Shaping an antibody against a fungal SBDS domain

The target is the C-terminal domain of an SDO1/SBDS ribosome maturation protein from Agaricomycetes. The site spans parts of two helices and the neighbouring loops and strands.

Target sequence: MRVRVTMPVNDGKRLREQIVEGAEKVEGDEMGQEEWEVVMLIDPGQFRVMNELLQKECKGKGRIETMSFAATASS

Starting antibody Fv: VH: EVQLVQSGAEVKKPGASVKVSCEASGYTIADYVTNWVRQATGQGPEWMGWMDLEYGFTGYAQKFQGRVTLTGDTSISTAYMELSSLRSEDTAVYYCARQFLDTTLNVRAILDLWGRGTLVTVSS VL: DIVMTQSPSILSASVGDRVTITCRASQTISTYLAWYQQKPAEAPKLLIYKASTLQSGVPSRFSGSGSGTEFTLTISSLQPDDFGIYYCQQGFSALLNFGQGTKVEIK

Predicted starting complex, target first:
């Protein structure tokens, strides 16, 4: 499944390695001035794990969002 | 005790459909991802797809795309696999399996709990 | 799809022997490999995940190693209860590919 994860940049610097380790593929990785944004392909178990991680580590300022499942160019 | 309870064996004719049920006992099925795997006699396991009943996410192996439909009913903690347009090569034991969850993000998809299997025989 | 190839296909050994089963992936899967044991008429049972971590309740005579494309499962002292078929499975991609299996027979 394709997801977008966003969080404050300082949280992103701390958590980036852990978050991208959970991804099958990283499709975008943008460390902005205020927010870090990453687009990734993950398995569904990783969605639940990442959602829990964001709640614990970002105090409600982190988000994970599903992007539409394009029937894909990638398979 | 934690277990997955599957429906009984089925005998089908070519062209028919089969729907196998998988009930989570001792845990809530909506709390985990459920996978479906089949195994023909003398063959290795073959992954069919996964479903997350809480969020409604599904993924299917390309081989089964268009023939397999994964559904579920969270009120009775039960997942279902329906396979249509059956052929003799679909004769196999069909398993449901729970995907392990690890909060460290470093374990990935593994299947830590399996049902006992449902034999589906397709013969004319 | 990632092709998982196991060797040998059949392994005959005596009680007390050290046995080694190899699994090779067609591309790197890092350490995201699991091993399962399947006894006759039973479902597969998880033995090892992340290449080398034993599942709870698995005897310490079982061990796993490897990364990238080559992985091994070792039974340090084969017991009568260890006969059956062993499968490797990659978890790197969302497509859970399994090996064809290695049958362990006790002489």
């Amino acid at each position: 499944m394709r997801v977008r994860v966003t969080m404050p940049v300082n949280d992103g610097k701390r958590l980036r390695e852990q978050i991208v380790e959970g991804a099958e593929k990283v499709e975008g990785d943008e460390m902005g001035q205020e927010e870090w944004e990453v687009v990734m392909l993950i398995d569904p178990g990783q969605f639940r794990v990442m959602n829990e991680l964001l709640q614990k580590e970002c105090k409600g300022k982190g988000r994970i969002e599903t992007m539409s499942f394009a029937a894909t160019a990638s398979s | 005790e934690v277990q997955l309870v599957q429906s009984g064996a089925e005998v089908k004719k070519p062209g028919a459909s089969v729907k196998v049920s998988c009930e989570a006992s001792g845990y809530t099925i909506a709390d985990y991802v459920t996978n479906w795997v089949r195994q023909a006699t003398g063959q290795g396991p073959e992954w069919m797809g996964w479903m997350d009943l809480e969020y409604g996410f599904t993924g299917y192996a390309q081989k089964f795309q268009g023939r397999v439909t994964l559904t579920g009913d969270t009120s009775i903690s039960t997942a279902y696999m329906e396979l249509s347009s059956l052929r003799s090569e679909d004769t196999a034991v069909y398993y449901c399996a729970r995907q392990f969850l690890d909060t460290t993000l470093n374990v990935r998809a593994i299947l830590d709990l399996w049902g006992r299997g449902t034999l589906v025989t397709v013969s004319s | 799809d990632i092709v998982m190839t196991q060797s040998p296909s059949i392994l005959s050994a005596s009680v007390g022997d050290r046995v080694t089963i190899t699994c090779r992936a067609s591309q790197t899967i890092s350490t995201y490999l699991a091993w399962y044991q399947q006894k006759p008429a039973e479902a597969p049972k998880l033995l090892i995940y992340k290449a080398s971590t034993l599942q709870s309740g698995v005897p310490s005579r079982f061990s796993g190693s490897g990364s990238g494309t080559e992985f091994t499962l070792t039974i340090s002292s084969l017991q009568p209860d260890d006969f059956g078929i062993y499968y490797c499975q990659q978890g790197f991609s969302a497509l859970l590919n399994f090996g064809q299996g290695t049958k362990v027979e006790i002489k």

Residues are numbered sequentially along each chain. Antibody residues are marked heavy or light, and all others belong to the target. Every structure, and every verdict on whether binding rises, falls or holds, is computed rather than measured. Each step is compared with the parent, the best design so far.

The starting antibody has no reliable placement on the target, so its contacts are unknown. If we change heavy phenylalanine 57 to tyrosine, heavy alanine 109 to isoleucine and light serine 30 to lysine, do we lose affinity?

Prediction: No, it stays about level. The placement remains uncertain, and we keep the parent.

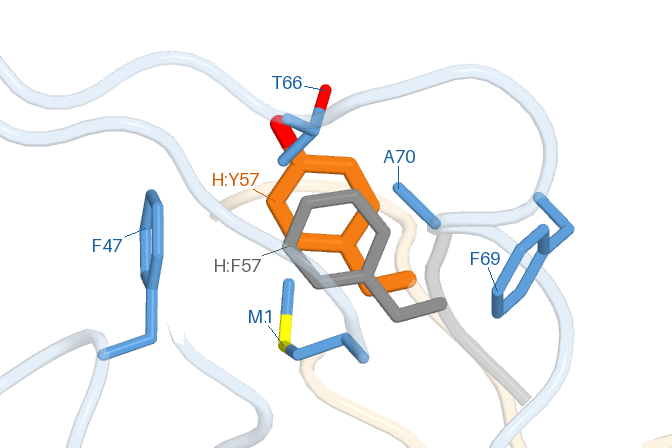
Heavy phenylalanine 57 to tyrosine near Met1, Phe47 and Thr66, with old side chains gray, new ones orange and target residues blue. Each close-up shows one of several predicted models, with close polar atoms joined by dashes; the description keeps to bonds found in a majority of the models.

From the same unplaced parent, take heavy threonine 103 to asparagine, heavy leucine 105 to tyrosine and light serine 93 to tyrosine. Would this bind better or worse?

Prediction: Worse. With neither design reliably placed, contacts cannot tell us why.

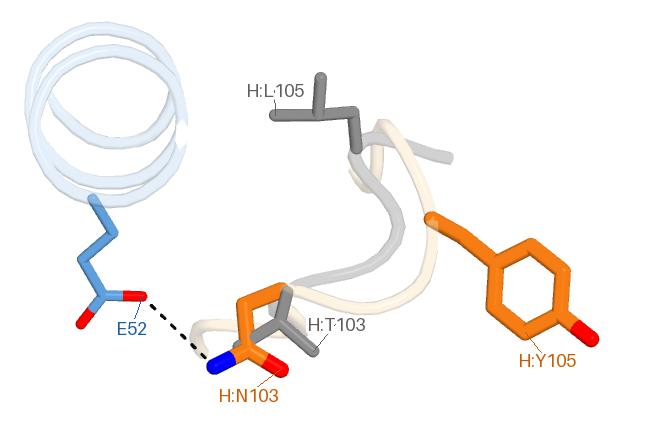
Heavy leucine 105 to tyrosine and threonine 103 to asparagine near Glu52, with the parent overlaid on the variant's pose.

A colleague thinks that heavy tyrosine 32 to arginine and heavy valine 33 to lysine, two CDR-H1 positions without known contacts, will weaken binding. Is that true?

Prediction: Yes, binding weakens. Two positive charges arrive together, but no dependable pose shows whether either is responsible.

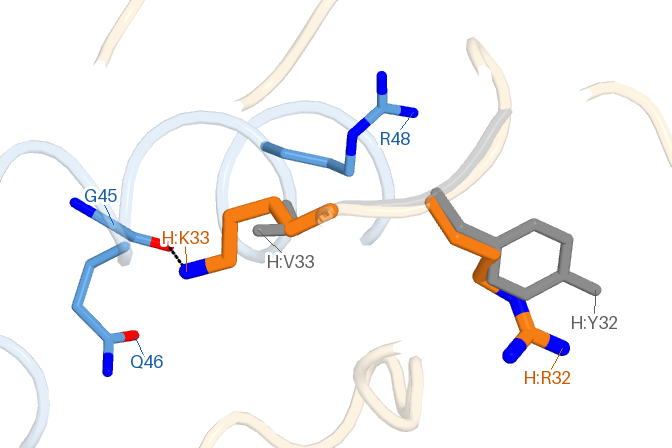
Heavy valine 33 to lysine and tyrosine 32 to arginine near Gly45, Gln46 and Arg48, with the parent overlaid on the variant's pose.

Next come heavy aspartate 52 to tyrosine in CDR-H2 and heavy threonine 103 to serine in CDR-H3, again without known contacts. Would they be worth keeping?

Prediction: Yes, binding improves greatly, and this becomes the parent. A well-defined pose appears, with heavy Tyr52 against Pro44 and heavy Ser103 grazing Val49. Aromatic rings pack well on proline, which may help seat the antibody, though the serine could also contribute.

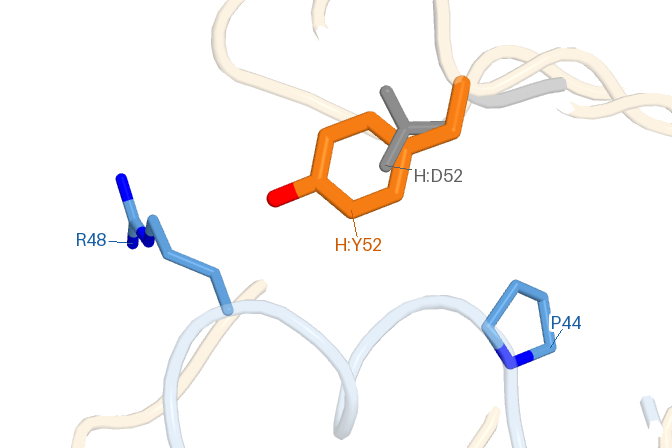
Heavy aspartate 52 to tyrosine beside Pro44 and Arg48.

Now change heavy tyrosine 52 to phenylalanine, heavy glycine 59 to leucine and heavy aspartate 102 to glycine. The tyrosine rests on Pro44, the glycine has no lasting contact, and the aspartate brushes Val49. What happens to binding?

Prediction: Decline. Heavy Phe52 packs on Pro44 and Arg48, and the heavy Asp31 backbone gains a hydrogen bond to Arg48, but heavy Tyr55 loses its packing there. The missing hydroxyl may matter, as may the altered flexibility at the other two positions. The parent stays.

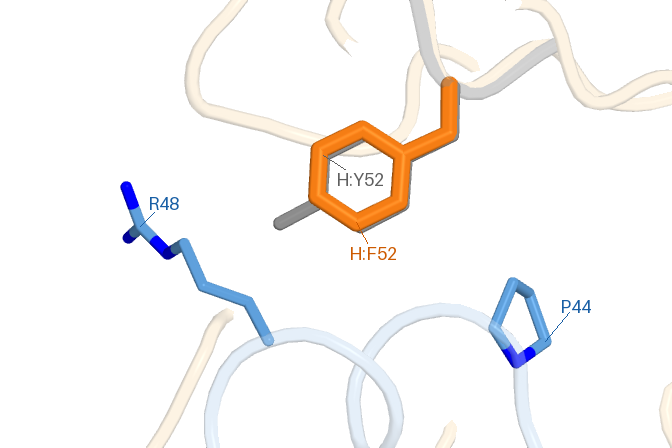
Heavy tyrosine 52 to phenylalanine beside Pro44 and Arg48.

Heavy Tyr55 lies against Phe47 and Arg48, and heavy Arg108 hydrogen-bonds to the backbone of Gly22 and Ala23. Would we prefer heavy tyrosine 55 to phenylalanine, heavy arginine 108 to aspartate and, at the noncontacting position, heavy glycine 59 to alanine?

Prediction: No, the parent binds far better. The variant has no reliable pose. Aspartate cannot donate arginine's hydrogen bonds and would face the acidic Glu24 and Asp43, making it the likeliest culprit.

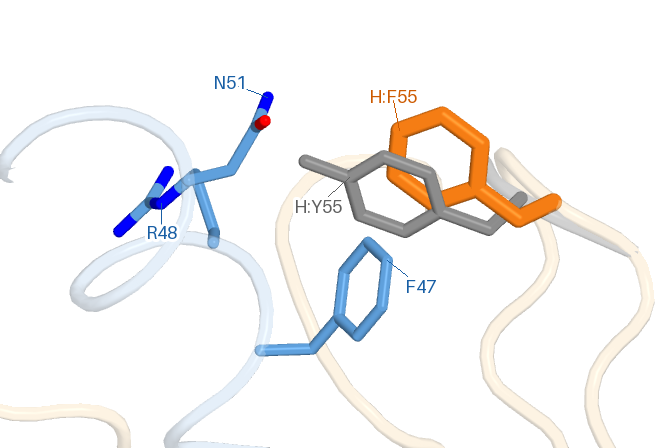
Heavy tyrosine 55 to phenylalanine near Phe47, Arg48 and Asn51, overlaid on the parent's pose.

At those same two contacts, try heavy tyrosine 55 to arginine and heavy arginine 108 to lysine, adding light leucine 95 to isoleucine, where nothing steadily touches the target. Do we lose affinity?

Prediction: Yes, it falls, so we discard these. The pose shifts and heavy Tyr52 leaves Pro44. Heavy Arg55 retains only Phe47, while heavy Lys108 packs on Asp43 and Gln46 and bonds to Gly22 but not Ala23. Charge alone may not replace arginine's broad, hydrogen-bonding tip.

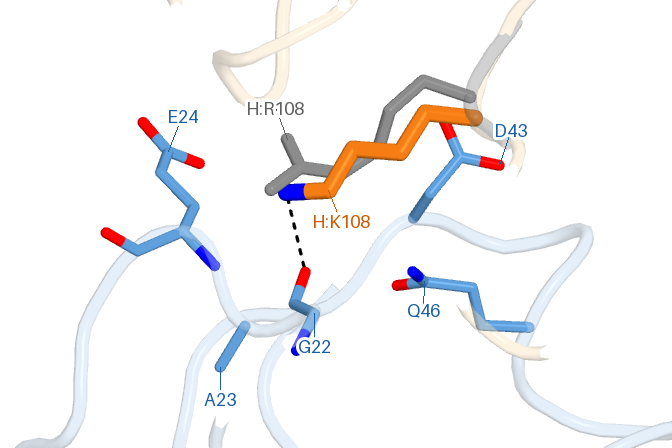
Heavy arginine 108 to lysine among Gly22, Ala23, Glu24, Asp43 and Gln46.

Heavy Val33 and heavy Tyr52 both meet Pro44, and heavy Asp102 skims Val49. Would heavy valine 33 to leucine, heavy tyrosine 52 to aspartate and heavy aspartate 102 to glutamate bind better or worse?

Prediction: Worse, and the parent stands. Heavy Asp52 forms a salt bridge with Arg48, and heavy Leu33 reaches Gly45 as well as Pro44. These additions may not repay the lost ring, since exposed charges already interact well with water.

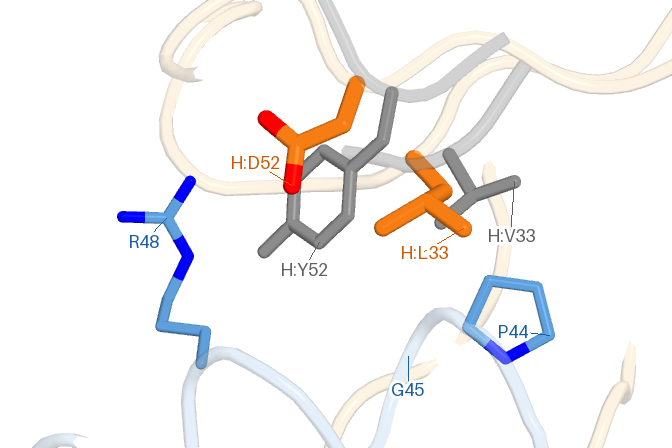
Heavy valine 33 to leucine and tyrosine 52 to aspartate near Pro44, Gly45 and Arg48.

Consider heavy asparagine 106 to leucine, heavy alanine 109 to glycine and light leucine 95 to threonine. The asparagine grazes Glu21 and Gly22, the alanine grazes Asp43, and the leucine has no stable contact. Our colleague expects weaker binding; do you agree?

Prediction: No, it binds more strongly, giving a new parent. Heavy Leu106 packs on Glu21, presumably against the carbon part of its side chain. Heavy Arg108 gains packing on Gln46, and the heavy Asp31 backbone bonds to Arg48. Glycine may let CDR-H3 settle more snugly.

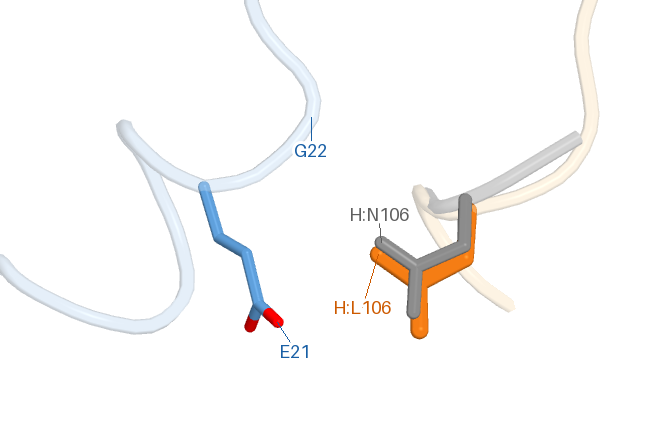
Heavy asparagine 106 to leucine beside Glu21 and Gly22.

Heavy Trp50 covers Met1 and Pro44. Heavy Leu105 packs on Val49 and Met50, its backbone bonded to Gln46, while heavy Arg108 bonds to Gly22 and touches Glu24, Asp43 and Gln46. Is it worth adopting heavy tryptophan 50 to serine, heavy leucine 105 to tryptophan and heavy arginine 108 to asparagine?

Prediction: No, binding declines sharply. The placement becomes uncertain. Two large contact residues shrink and a third may outgrow its space, so we cannot blame just one.

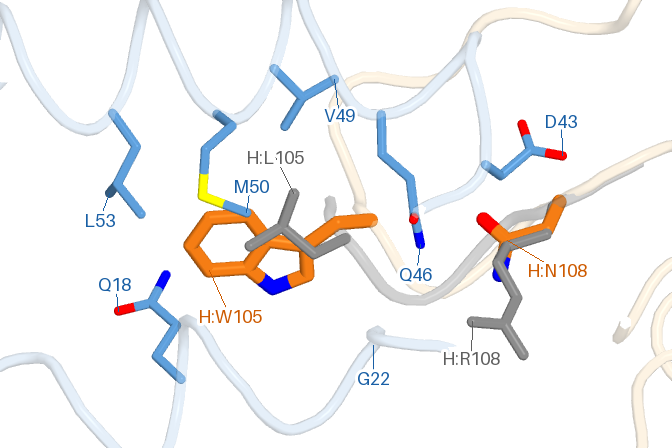
Heavy leucine 105 to tryptophan and arginine 108 to asparagine near Gly22, Asp43, Gln46, Val49 and Met50, overlaid on the parent's pose.

Take heavy tyrosine 32 to arginine, heavy glutamine 99 to histidine and light alanine 94 to asparagine. The tyrosine has no steady partner, the glutamine hydrogen-bonds to Asp43, and the alanine brushes Glu24 and Pro44. What is the effect?

Prediction: Improvement, and we carry all three forward. Heavy His99 keeps the Asp43 bond, and the light Asn94 backbone adds one to Glu24. That may outweigh the packing lost by heavy Tyr52 on Pro44 and heavy Leu101 on Gly45. Heavy Arg32 makes no lasting contact; its tolerance here casts suspicion on the earlier heavy Lys33.

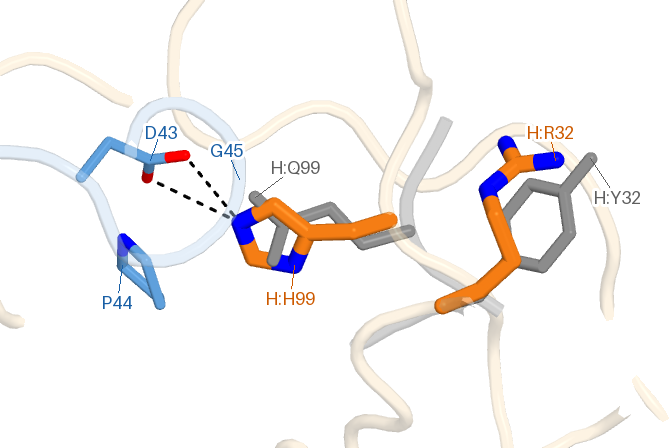
Heavy glutamine 99 to histidine and tyrosine 32 to arginine near Asp43, Pro44 and Gly45.

Heavy Leu101 now only skims Gly45 and Val49, heavy Val107 skims Gln46, and light Ser30 has no regular contact. Would we prefer heavy leucine 101 to alanine, heavy valine 107 to leucine and light serine 30 to lysine?

Prediction: Yes, this binds better and becomes the parent. The heavy Leu107 backbone bonds to Gln46, and heavy Tyr52 returns to Pro44. Heavy Ala101 sits clear of the target, while light Lys30 brushes Glu21 and Ala23. A better-seated loop and a positive charge near glutamate could both help.

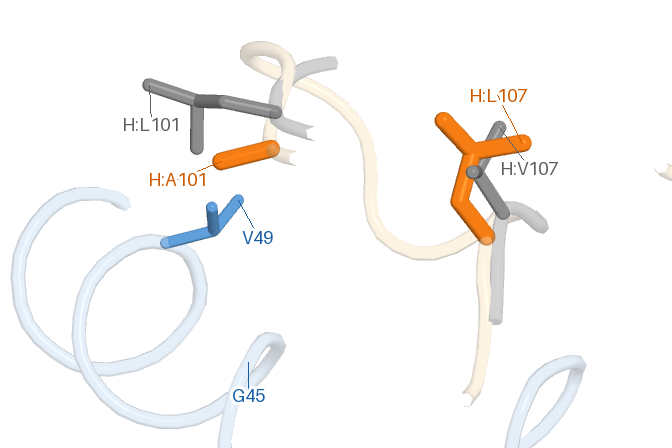
Heavy valine 107 to leucine and leucine 101 to alanine near Gly45 and Val49.

Heavy Phe57 packs on Met1, Phe47 and Thr66, and light Phe92 on Glu24. If we change heavy phenylalanine 57 to leucine and light phenylalanine 92 to alanine, do we lose affinity?

Prediction: No, it is roughly preserved, and the parent stays. Heavy Leu57 keeps only Thr66, light Ala92 hardly reaches Glu24, and heavy Tyr52 slips off Pro44. The contacts do not explain this tolerance.

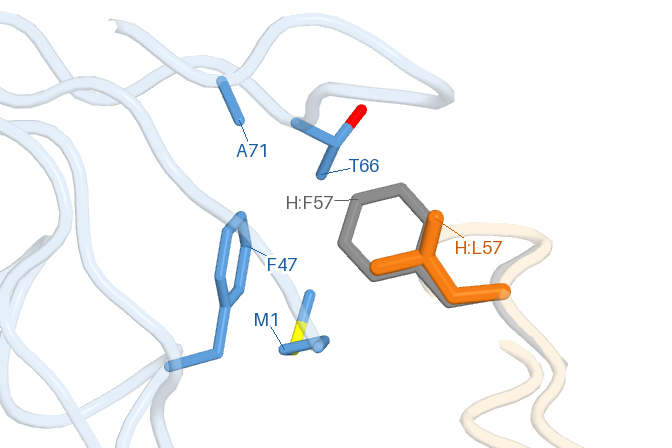
Heavy phenylalanine 57 to leucine near Met1, Phe47 and Thr66.

Heavy Asp31 has a salt bridge to Arg48, and heavy Trp50 still covers Met1 and Pro44. Would heavy aspartate 31 to glutamate with heavy tryptophan 50 to phenylalanine bind better or worse?

Prediction: Neither; about the same, so we retain the parent. Heavy Glu31 only grazes Arg48, and heavy Phe50 keeps Pro44 but loses Met1. A smaller ring seems sufficient, and this salt bridge dispensable.

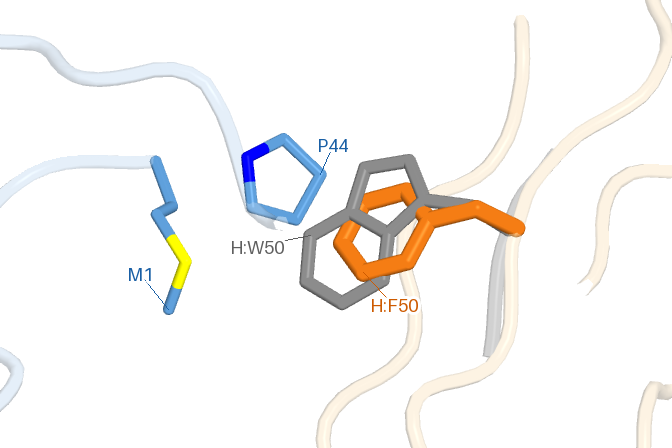
Heavy tryptophan 50 to phenylalanine beside Met1 and Pro44.

Heavy His99 bonds to Asp43, heavy Leu105 engages Gln46, Val49 and Met50, and light Phe92 meets Glu24. Our colleague expects weaker binding from heavy histidine 99 to glutamine, heavy leucine 105 to proline and light phenylalanine 92 to serine. What is your opinion?

Prediction: Binding is indeed much weaker. Heavy Gln99 keeps its bond, but heavy Pro105 and light Ser92 make only glancing contacts. The pose shifts, breaking the bonds from heavy Arg108 to Gln46 and heavy Gly109 to Asp43. Proline lacks both leucine's reach and a backbone NH, which probably unsettles CDR-H3.

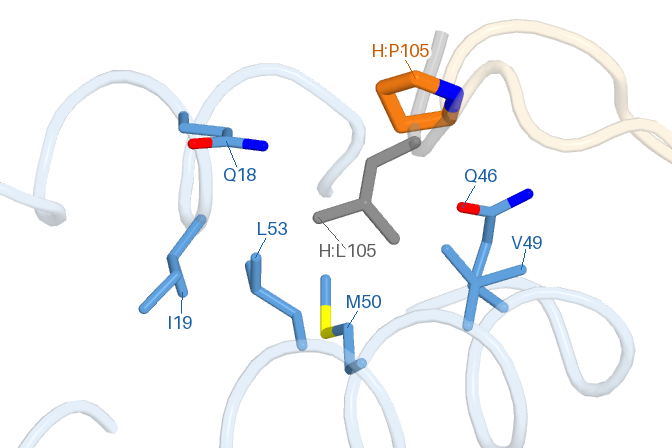
Heavy leucine 105 to proline near Ile19, Gln46, Val49 and Met50.

In the unchanged parent, heavy Leu106 rests on Glu21, while light Phe92 and the light Asn94 backbone hold Glu24. Are heavy leucine 106 to glycine, light phenylalanine 92 to serine and light asparagine 94 to proline worth keeping?

Prediction: No, binding drops steeply. Heavy Gly106 loses Glu21, and both new light residues merely graze Glu24. Heavy Arg108 gains a bond to Ala23 but loses one to Gln46. Since light Ala92 was tolerated, losing that ring alone is an unlikely explanation; the missing leucine and backbone bond may matter more.

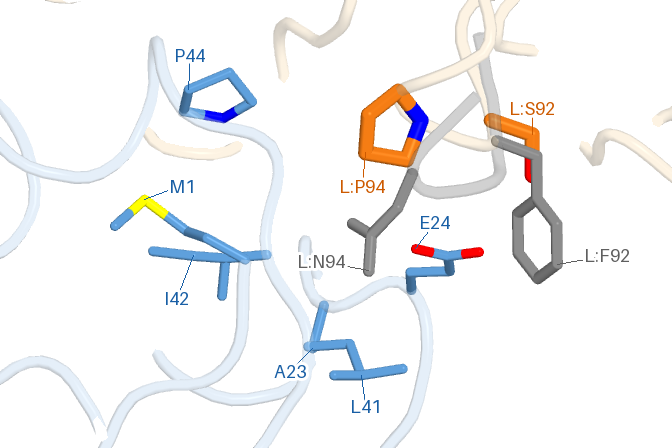
Light asparagine 94 to proline and phenylalanine 92 to serine near Ala23, Glu24 and Pro44.

Heavy Val33 sits against Pro44, heavy Gly56 brushes Thr72, and light Lys30 brushes Glu21 and Ala23. What follows from heavy valine 33 to lysine, heavy glycine 56 to glutamate and light lysine 30 to serine?

Prediction: Decline, and a large one, with no dependable pose. Both variants carrying heavy Lys33 fare worse, suggesting that a long, charged side chain fits poorly against Pro44, though it is never tested alone.

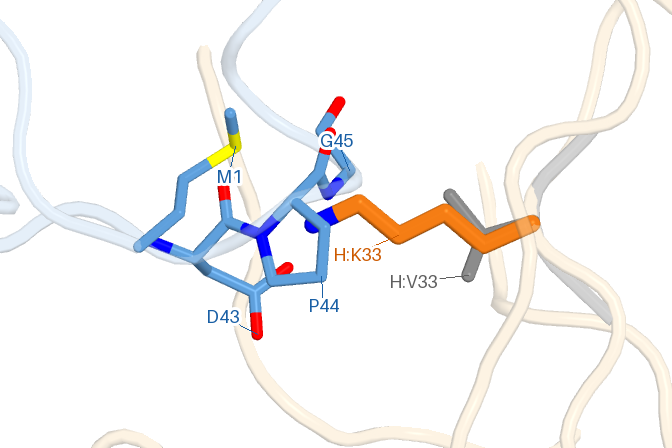
Heavy valine 33 to lysine near Met1, Asp43, Pro44 and Gly45, overlaid on the parent's pose.

The best design is the parent from the step that introduces heavy Ala101, heavy Leu107 and light Lys30. It has a confidently modelled interface and is predicted to bind far better than the start.

Final antibody: VH: EVQLVQSGAEVKKPGASVKVSCEASGYTIADRVTNWVRQATGQGPEWMGWMYLEYGFTGYAQKFQGRVTLTGDTSISTAYMELSSLRSEDTAVYYCARHFADSTLLLRGILDLWGRGTLVTVSS VL: DIVMTQSPSILSASVGDRVTITCRASQTIKTYLAWYQQKPAEAPKLLIYKASTLQSGVPSRFSGSGSGTEFTLTISSLQPDDFGIYYCQQGFSNTLNFGQGTKVEIK

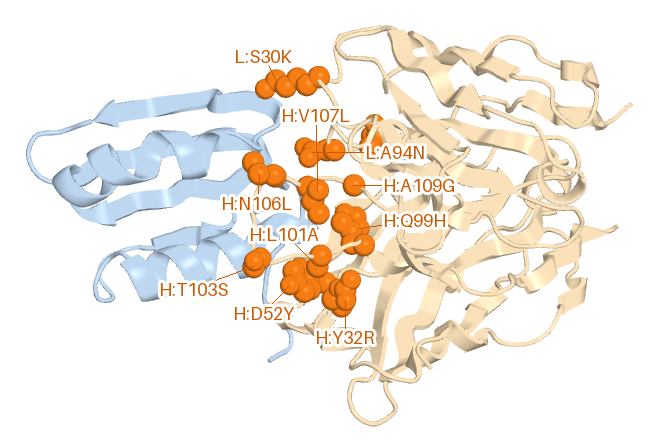
The final complex, with the target pale blue, the antibody pale orange and side chains that differ from the start as orange spheres.

What, then, does this target want? Around Pro44, the predictions favor a small nonpolar residue at heavy 33, an aromatic at heavy 50 and tyrosine at heavy 52, which in the final model also hydrogen-bonds to Arg48. Heavy Tyr55 covers Phe47, and heavy Asp31 and Glu54 pair with Arg48.

In CDR-H3, they favor leucine at heavy 105 against Val49 and Met50, leucine at heavy 106 against Glu21, and arginine at heavy 108 reaching Gly22, Glu24, Asp43 and Gln46. Heavy His99 bonds to Asp43. Backbone hydrogen bonds complete the fit: heavy Leu105 and Leu107 to Gln46, heavy Gly109 to Asp43, and light Asn94 to Glu24.

Heavy 31, heavy 57 and light 92 allow some variation. The predictions disfavor replacing heavy Tyr52, Leu105 or Arg108, putting lysine at heavy 33, and placing proline where the backbone bonds to the target. Because mutations always arrive in groups, each of these preferences remains an inference.